The target is a cupin domain-containing protein from Bacteroidota, possibly a single domain of it: MSQNGKVVLNTNDVPEDTHVHLDDFPKDMVIPMIHGWGGMTVDINNTPKGTNFSPLLEGLENDLCQVPHWGYVIEGAIEIEYDDGNKETFKKGEAFYMKPGHTGIVLEDLLLVSFSPEEGMHHLGEHLEKKMKEMQEAQSSND

The starting design is a 64-residue minibinder: SLPRLTPEELEARARAVVEREKSFPDPDRAIINAVGYLAQFGDNGQITPEEFGEAARYAFEALR

Here is the predicted structure of the unmutated complex.
């Protein structure tokens, strides 16, 4: 059995220890994520207004995130653009589904929680970490 | 793959998770966990994105 948490399809069988707690997220990671939550990865996106995710997604298929996201916006707002050019805005108090092939721009200081398939998030997380290091190194070289 | 939930099954699950999560003192955690529970049905193909959105809106309004 993997280290992943077990998915319970009946709410009467959801044990308390499978709950997402905001205090459990790693505090010193670039993208705070908890893997193994019933086959899903849970992440907290806490990013300031003006953040554009597209540079971090370069190198992925079509330079977009291909992992579907289900979640909820706790604070702020984000605009999502899909590969066909369609756009959606999600804001405080809204649940969302972001289909594969998306990028985003933070419209207002954002706090959201997202649930995504674990395998895809392992690959995405590795990619984002690599891109963040590359961008950090390039910025330091230009100083 | 797992069979689709009927509308009645989804409604029952949305109501049940709301009732379970109301027992927690932190509304933000309750909403987050209700949404996460419902997202699993979307991820495993048992509900559509539209059905997820409707169930999640119900849960948000009931738990906030």
């Amino acid at each position: 059995m993997s280290q992943n948490g077990k998915v319970v399809l009946n709410t009467n069988d959801v044990p308390e220890d499978t709950h997402v707690h905001l205090d459990d997220f790693p505090k010193d990671m670039v993208i705070p994520m908890i893997h193994g939550w019933g086959g899903m990865t849970v992440d907290i996106n806490n990013t300031p207004k003006g953040t554009n995710f597209s540079p971090l997604l370069e190198g992925l298929e079509n330079d977009l995130c291909q992992v579907p996201h289900w979640g909820y916006v706790i604070e702020g707002a984000i605009e999502i653009e899909y590969d066909d050019g369609n756009k959606e805005t999600f804001k405080k108090g809204e649940a969302f589904y972001m289909k594969p092939g998306h990028t985003g721009i933070v419209l207002e200081d954002l706090l959201l929680v997202s649930f995504s398939p674990e395998e895809g998030m392992h690959h995405l997380g590795e990619h984002l970490e690599k891109k963040m290091k590359e961008m950090q190194e390039a910025q330091s070289s230009n100083d | 793959s797992l069979p689709r939930l009927t509308p009645e099954e989804l409604e029952a699950r949305a109501r049940a998770v709301v009732e379970r999560e109301k027992s927690f003192p932190d509304p933000d955690r309750a909403i987050i966990n209700a949404v996460g529970y419902l997202a699993q049905f979307g991820d495993n193909g048992q509900i559509t994105p539209e059905e997820f959105g409707e169930a999640a809106r119900y849960a948000f309004e009931a738990l906030r």

The site is a largely hydrophobic face of the target's strands, including Trp37, Met40, Trp70, Tyr72, Ala95 and Phe115, bordered by a loop carrying His19 and Val20. The binder lays its second helix across this face, with the third alongside.

All structures and binding outcomes here are computed predictions, and none comes from an assay. Each round edits the best binder so far, the template, and is ranked against it.

## Round 1: Positions 36, 40 and 56

Gly36Met, Gln40Ile and Ala56Phe come together. Gly36 grazes target Trp37 and Phe115, Gln40 rests on Trp37, and Ala56 brushes target Ala95. The variant ranks far worse, with no reliable pose. Added bulk may hold the helices off the target.

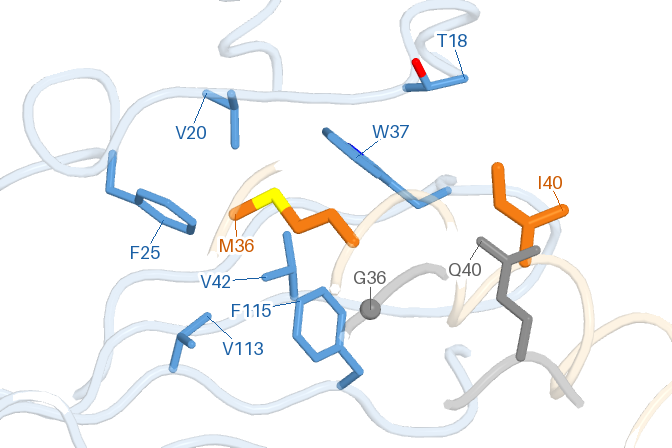
Gly36Met and Gln40Ile, with old side chains gray, new ones orange, and target residues, including Trp37 and Phe115, blue. In every panel, a dashed line is a polar contact in that particular model; the text goes by what most predictions agree on, which may be fewer bonds.

## Round 2: Positions 2, 20 and 49

Leu2Trp changes a residue without steady target contact, Arg20Leu one skimming target Thr11 and Val14, and Pro49Ser one lying against target Tyr97. The set is predicted to destabilize the complex greatly. No convincing pose emerges, perhaps because serine cannot match proline's ring against the tyrosine.

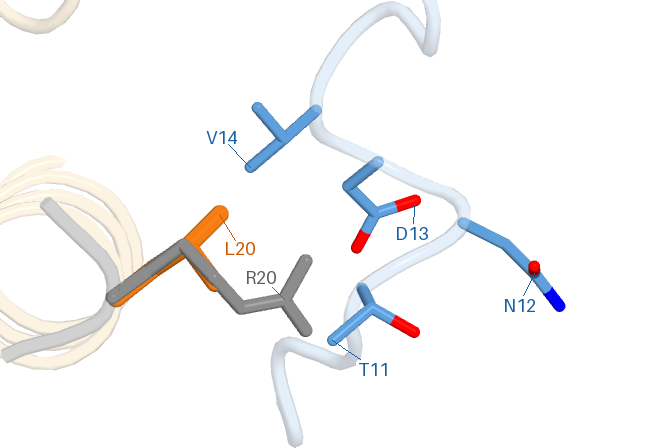
Arg20Leu beside target Thr11 to Val14.

## Round 3: Positions 29, 39 and 46

The edits are Arg29Gln, Ala39Val and Gln46Glu. Arg29 meets target His21, Ala39 sits against target Trp70 and Phe115, and Gln46 grazes target Leu9. This ranks far worse and cannot be placed reliably. Branched valine may not fit against the two rings.

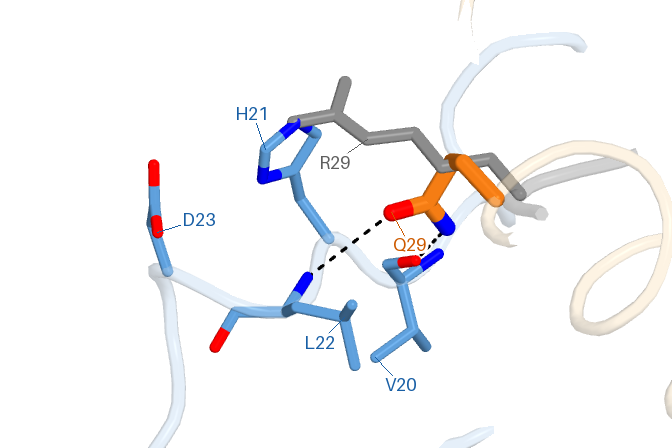
Arg29Gln beside target Val20 to Asp23.

## Round 4: Three arginines

Arg13Leu, Arg20Asn and Arg29Lys replace arginines that respectively brush target Leu9, skim target Thr11 and Val14, and lean on target His21. The result ranks far better and becomes the template.

Leu13 lightly touches target Val7 and Leu9, while Asn20 and Lys29 make no steady contact. The pose shifts, bringing binder Ala39 onto target Met40 and binder Phe60 onto target Ala95, though binder Val35 leaves target Tyr72. Better seating may explain the gain, but no single edit can be credited.

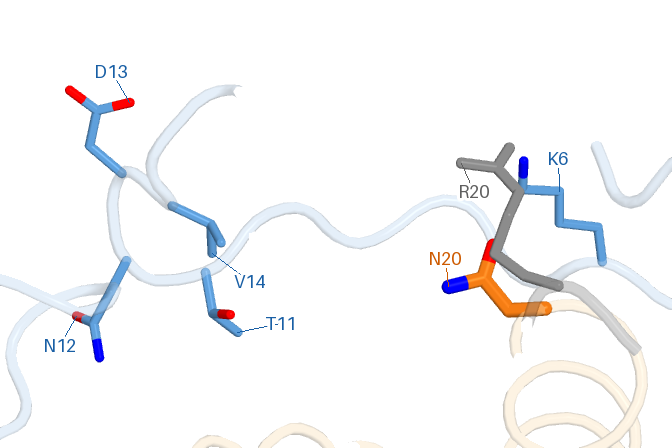
Arg20Asn with target Lys6 and Thr11 to Val14.

## Round 5: Positions 12, 33 and 43

Next are Ala12Arg, Asn33Leu and Asp43Ala. Ala12 grazes target Gly5 and Val7. Asn33 lies against target His19 and Val20, hydrogen bonding to the latter's backbone, and Asp43 meets target Met40, Trp70 and Pro117.

The variant ranks far worse. Arg12 has no steady contact, Leu33 keeps only target His19, and Ala43 loses target Pro117. Leucine's side chain cannot make the hydrogen bond, a likely part of the cost.

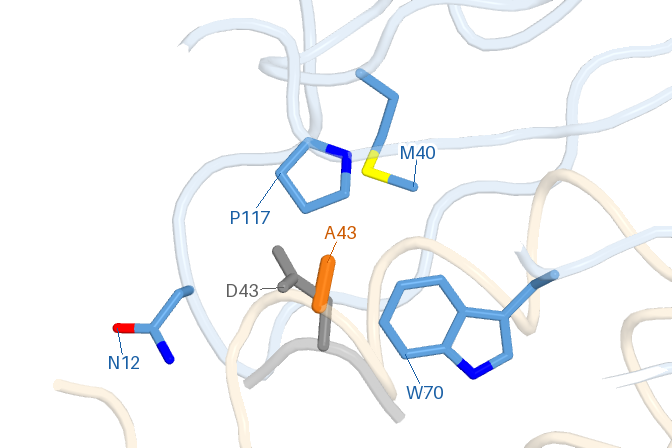
Asp43Ala with target Met40, Trp70 and Pro117.

## Round 6: Positions 35 and 60

Val35Gln alters a contact with target Gly71 and Phe115, and Phe60Leu one with target Tyr72, Glu94 and Ala95. The pair is predicted to destabilize the complex severely, leaving no dependable pose. Burying a polar amide at position 35 is a plausible cause.

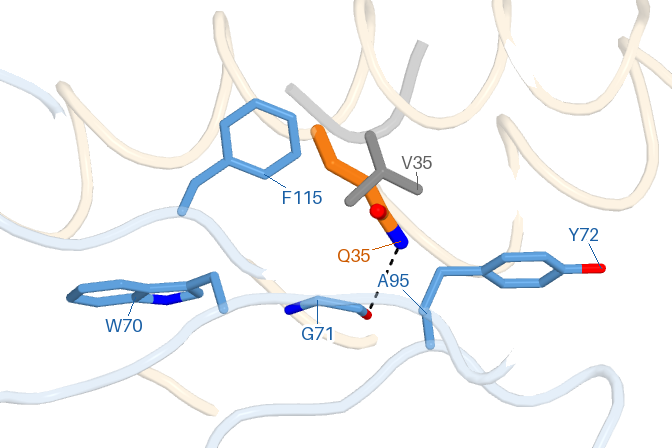
Val35Gln among target Gly71, Tyr72 and Phe115.

## Round 7: Positions 35, 36 and 43

Val35Ile and Gly36Ala enlarge two residues facing target Phe115, while Asp43Met removes a charge beside target Met40, Trp70 and Pro117. Together they rank far worse.

Ile35 adds target Tyr72, Ala36 presses on Phe115, and Met43 adds target Ser116. However, binder Ala39, Gln40 and Phe60 lose target Met40, Trp37 and Ala95, respectively. Extra bulk in one place seems to loosen packing elsewhere.

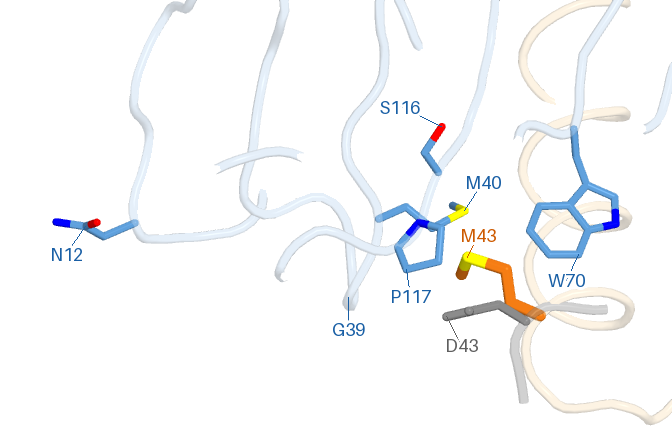
Asp43Met with target Met40, Trp70, Ser116 and Pro117.

## Round 8: Positions 28, 32 and 39

Here the edits are Asp28Tyr, Ile32Tyr and Ala39Met. Asp28 skims target Tyr72 and Ile74, Ile32 nestles among target Val20, Ile74, Val113 and Phe115, and Ala39 meets target Met40, Trp70 and Phe115. The design ranks far worse.

Tyr28 settles on target Ile74, Tyr32 keeps only target Val20, and Met39 moves to target Trp37. The pose shifts and the hydrogen bonds to target His19 and Val20 break, suggesting side chains too large for the original fit.

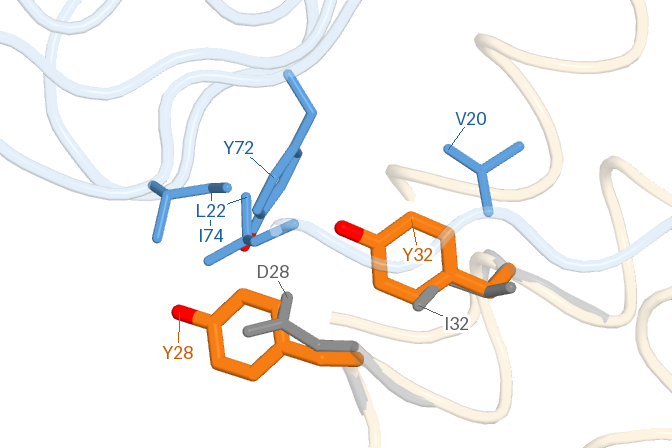
Ile32Tyr and Asp28Tyr near target Val20, Leu22, Tyr72 and Ile74, with the old binder laid onto the new pose.

## Round 9: Positions 33, 36 and 43

Asn33Leu, Gly36Met and Asp43Met replace the hydrogen-bond partner of target Val20, the glycine by target Trp37 and Phe115, and the aspartate on target Trp70. A large destabilization of the complex is predicted.

Both methionines find packing, including on target Met40, but the binder shifts. Leu33 has no steady contact, and binder Glu21 loses its hydrogen bond to target His19. New hydrophobic contact apparently cannot repay losing hold of that loop.

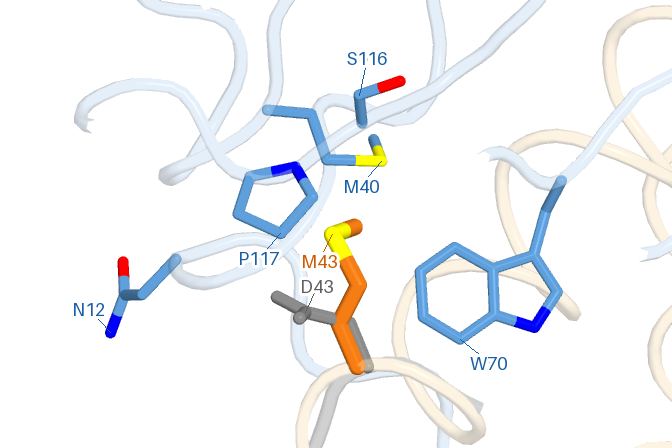
Asp43Met beside target Met40, Trp70, Ser116 and Pro117.

## Round 10: Positions 13, 16 and 24

Leu13Arg and Ala16Glu put charges where the binder brushes target Val7, and Phe24Glu replaces a ring resting on target His19. This variant ranks far worse. In a shifted pose, Arg13 still grazes target Val7 but no longer Leu9, and neither glutamate makes steady contact. Arginine may suit that nonpolar patch poorly, though its effect is not isolated.

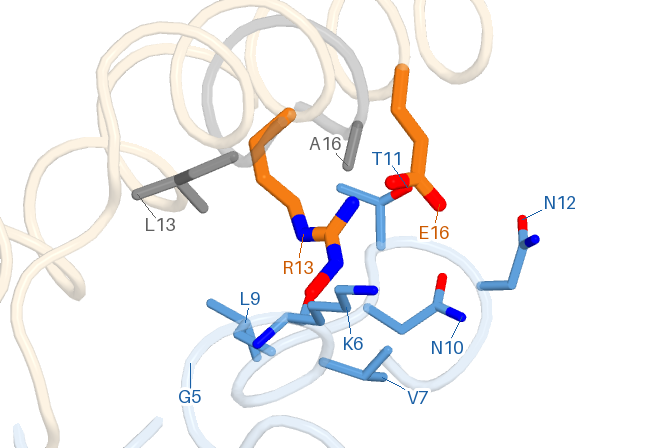
Ala16Glu and Leu13Arg near target Val7 and Leu9.

## Round 11: Positions 12, 40 and 43

Ala12Leu, Gln40Phe and Asp43Leu all add hydrophobic bulk. Ala12 lies near target Val7, and Asp43 on target Trp70. Gln40 touches target Trp37 and Met40 and hydrogen bonds to the target Gly38 backbone. The combination ranks far worse, without a trustworthy pose. Crowding around target Met40 is one possible reason.

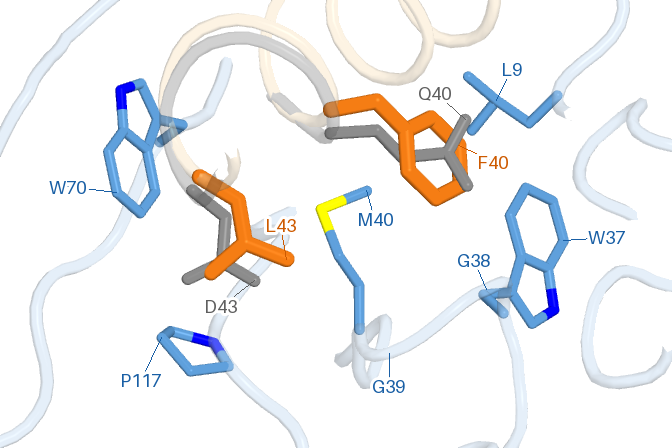
Gln40Phe and Asp43Leu with target Trp37, Gly38, Met40 and Trp70.

## Round 12: Positions 39 and 43

Ala39Thr and Asp43Ala change two residues that share target Met40 and Trp70. They are predicted to destabilize the complex strongly, and the binder's placement becomes uncertain. Threonine branches like valine, again suggesting little room at 39, although losing the aspartate may also matter.

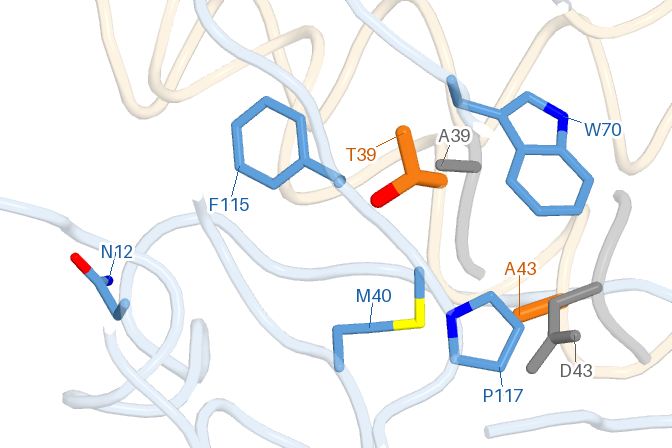
Ala39Thr and Asp43Ala with target Met40, Trp70, Phe115 and Pro117.

## Round 13: Two aromatics

Tyr37Phe trims a residue touching target Leu9, and Phe52Trp enlarges one on target Trp70 and Ala95. The pair ranks far worse.

Phe37 only grazes target Trp37, while Trp52 meets target Trp70, Phe96 and Tyr97. The pose shifts, and binder Ala39 loses target Met40 and Phe115. The larger ring may lever the second helix out of place.

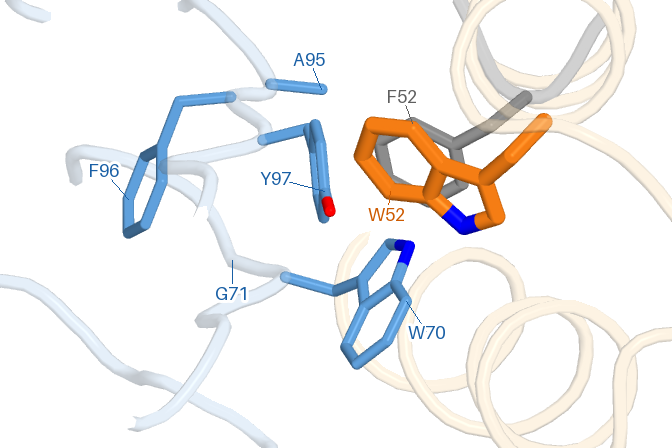
Phe52Trp with target Trp70, Ala95, Phe96 and Tyr97.

## Round 14: Positions 2, 15 and 24

Leu2Arg and Arg15Met, at positions without steady target contact, accompany Phe24Glu, which again removes the ring on target His19. The set is predicted to stabilize the complex and is carried forward.

None of the new residues touches the target steadily, so their contacts do not explain the gain. As the pose shifts, binder Leu13 settles on target Leu9, binder Val35 regains target Tyr72, and binder Tyr37 hydrogen bonds to the target Pro15 backbone. Some packing on target Phe115 and Trp70 is lost.

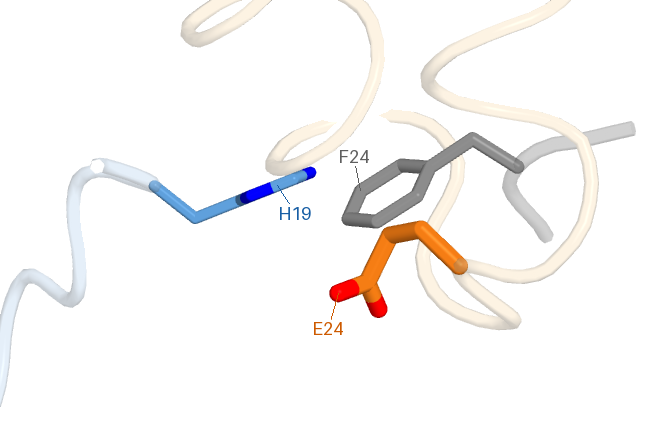
Phe24Glu beside target His19.

## Round 15: Positions 9 and 49

Glu9Val alters a light contact with target Leu9, and Pro49Met replaces the ring against target Trp70 and Tyr97. The variant ranks far worse and finds no reliable pose. As in round 2, a compact, rigid proline may be what suits this aromatic surface.

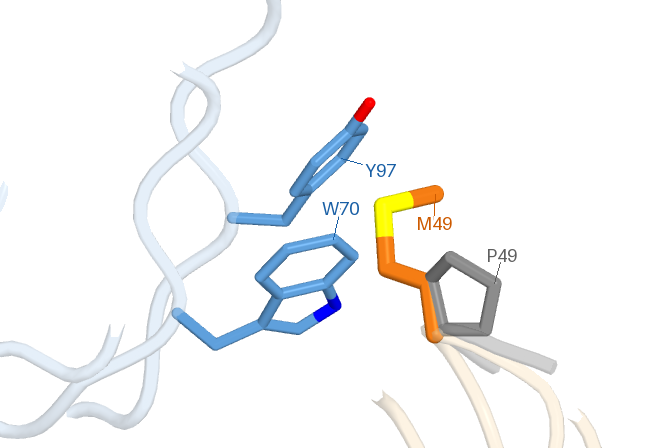
Pro49Met beside target Trp70 and Tyr97.

## Round 16: Positions 9, 43 and 52

Glu9Gln, Asp43Leu and Phe52Arg change residues that respectively graze target Leu9, touch target Met40, and cover target Trp70 and Ala95. The prediction is a much less stable complex, with no settled pose. Putting a charge into the phenylalanine's hydrophobic seat probably contributes.

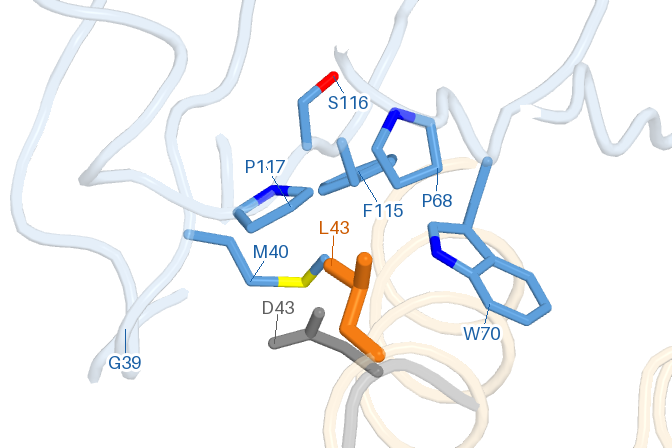
Asp43Leu near target Met40, Trp70 and Pro117, with the variant laid onto the earlier design's pose.

## Round 17: Positions 29 and 60

Lys29Val replaces a lysine with no steady partner, and Phe60Ile a ring on target Tyr72 and Ala95. This ranks better and becomes the template.

Val29 brushes target His19, Val20 and Leu22, and Ile60 keeps both partners. Binder Ile32 trades target Val20 for Phe115, binder Phe41 reaches target Leu9, and binder Asp43 regains target Trp70. Compact nonpolar side chains may let the helices seat better, though either edit could be responsible.

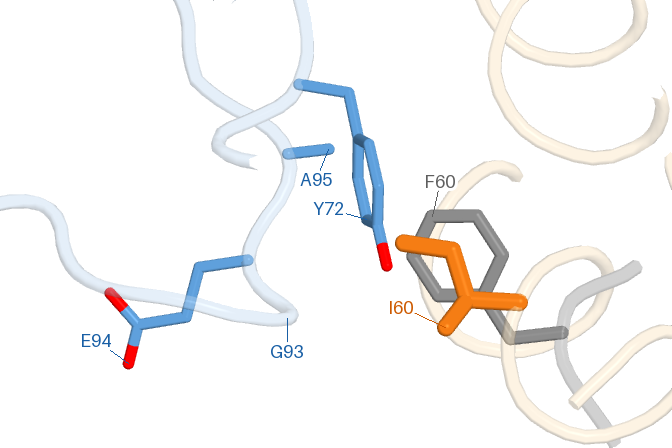
Phe60Ile with target Tyr72 and Gly93 to Ala95.

## Round 18: Positions 16 and 20

Ala16Glu changes a residue lacking steady contact, and Asn20Arg one that skims target Val14. The ranking is about the same, so the template stays. Binder Glu16 grazes target Leu9 and binder Arg20 grazes target Glu16, while the hydrogen bond to target Gly38 is lost. These edge positions probably leave the charges solvated.

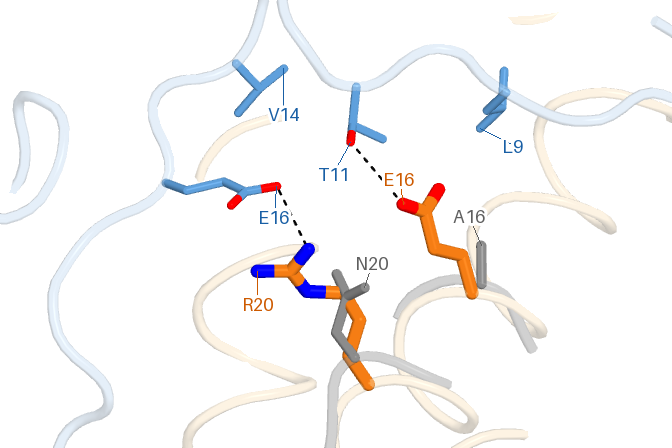
Asn20Arg and Ala16Glu with target Leu9, Thr11, Val14 and Glu16.

## Round 19: Positions 12 and 40

Ala12Arg lengthens a residue brushing target Val7, and Gln40Arg replaces the hydrogen-bond partner of target Gly38. Predicted stability is essentially unchanged, and neither edit is kept. Arg12 grazes target Lys6 and Val7, while Arg40 lies on target Trp37 and Met40. That packing may offset the lost hydrogen bond.

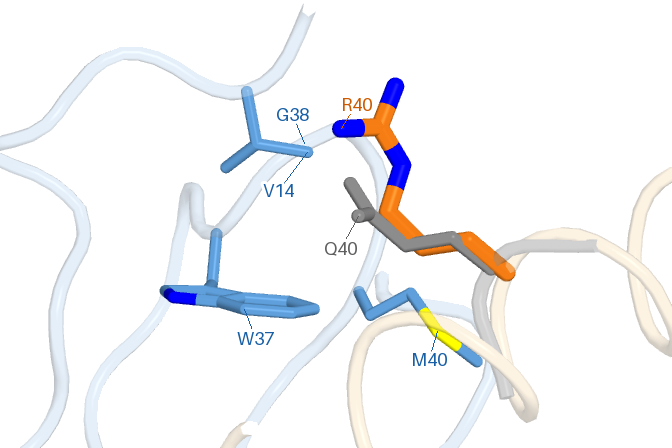
Gln40Arg with target Val14, Trp37, Gly38 and Met40.

## What the target wants

The best design comes from round 17 and ranks far better than the start, with a confidently predicted interface. Relative to the start, it carries Leu2Arg, Arg13Leu, Arg15Met, Arg20Asn, Phe24Glu, Arg29Val and Phe60Ile.

Its sequence is: SRPRLTPEELEALAMAVVENEKSEPDPDVAIINAVGYLAQFGDNGQITPEEFGEAARYAIEALR

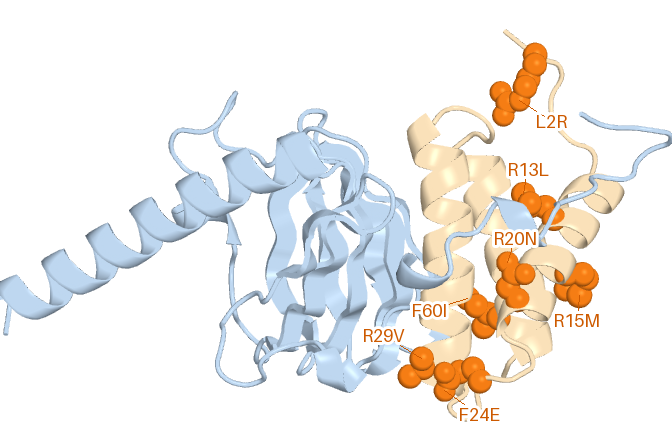
The final complex, with the target pale blue, the binder pale orange, and side chains that differ from the start as orange spheres.

Because edits always come in groups, preferences at single positions are inferences. The predictions favor a close-fitting second helix on the binder: aliphatic Ile31, Ile32 and Val35 against the target's strands, and tiny Gly36 and Ala39 beside its aromatic rings. They also favor polar Glu21 and Asn33, which hydrogen bond to target His19 and the Val20 backbone, and Asp43 beside target Met40 and Trp70. Binder position 40 accepts a long polar side chain, glutamine or arginine.

On the binder's third helix, they favor Pro49 and Phe52 against the target's Trp70 and Tyr97 patch, and a hydrophobic residue such as isoleucine at 60. The improving rounds edit the periphery, leaving nonpolar side chains at binder positions 13 and 29, while 12, 16 and 20 can tolerate charge. The predictions disfavor added bulk at 32, 36 or 39, polar groups at 35 or 52, and hydrophobic replacements for Asn33 or Asp43, even where these make new contacts.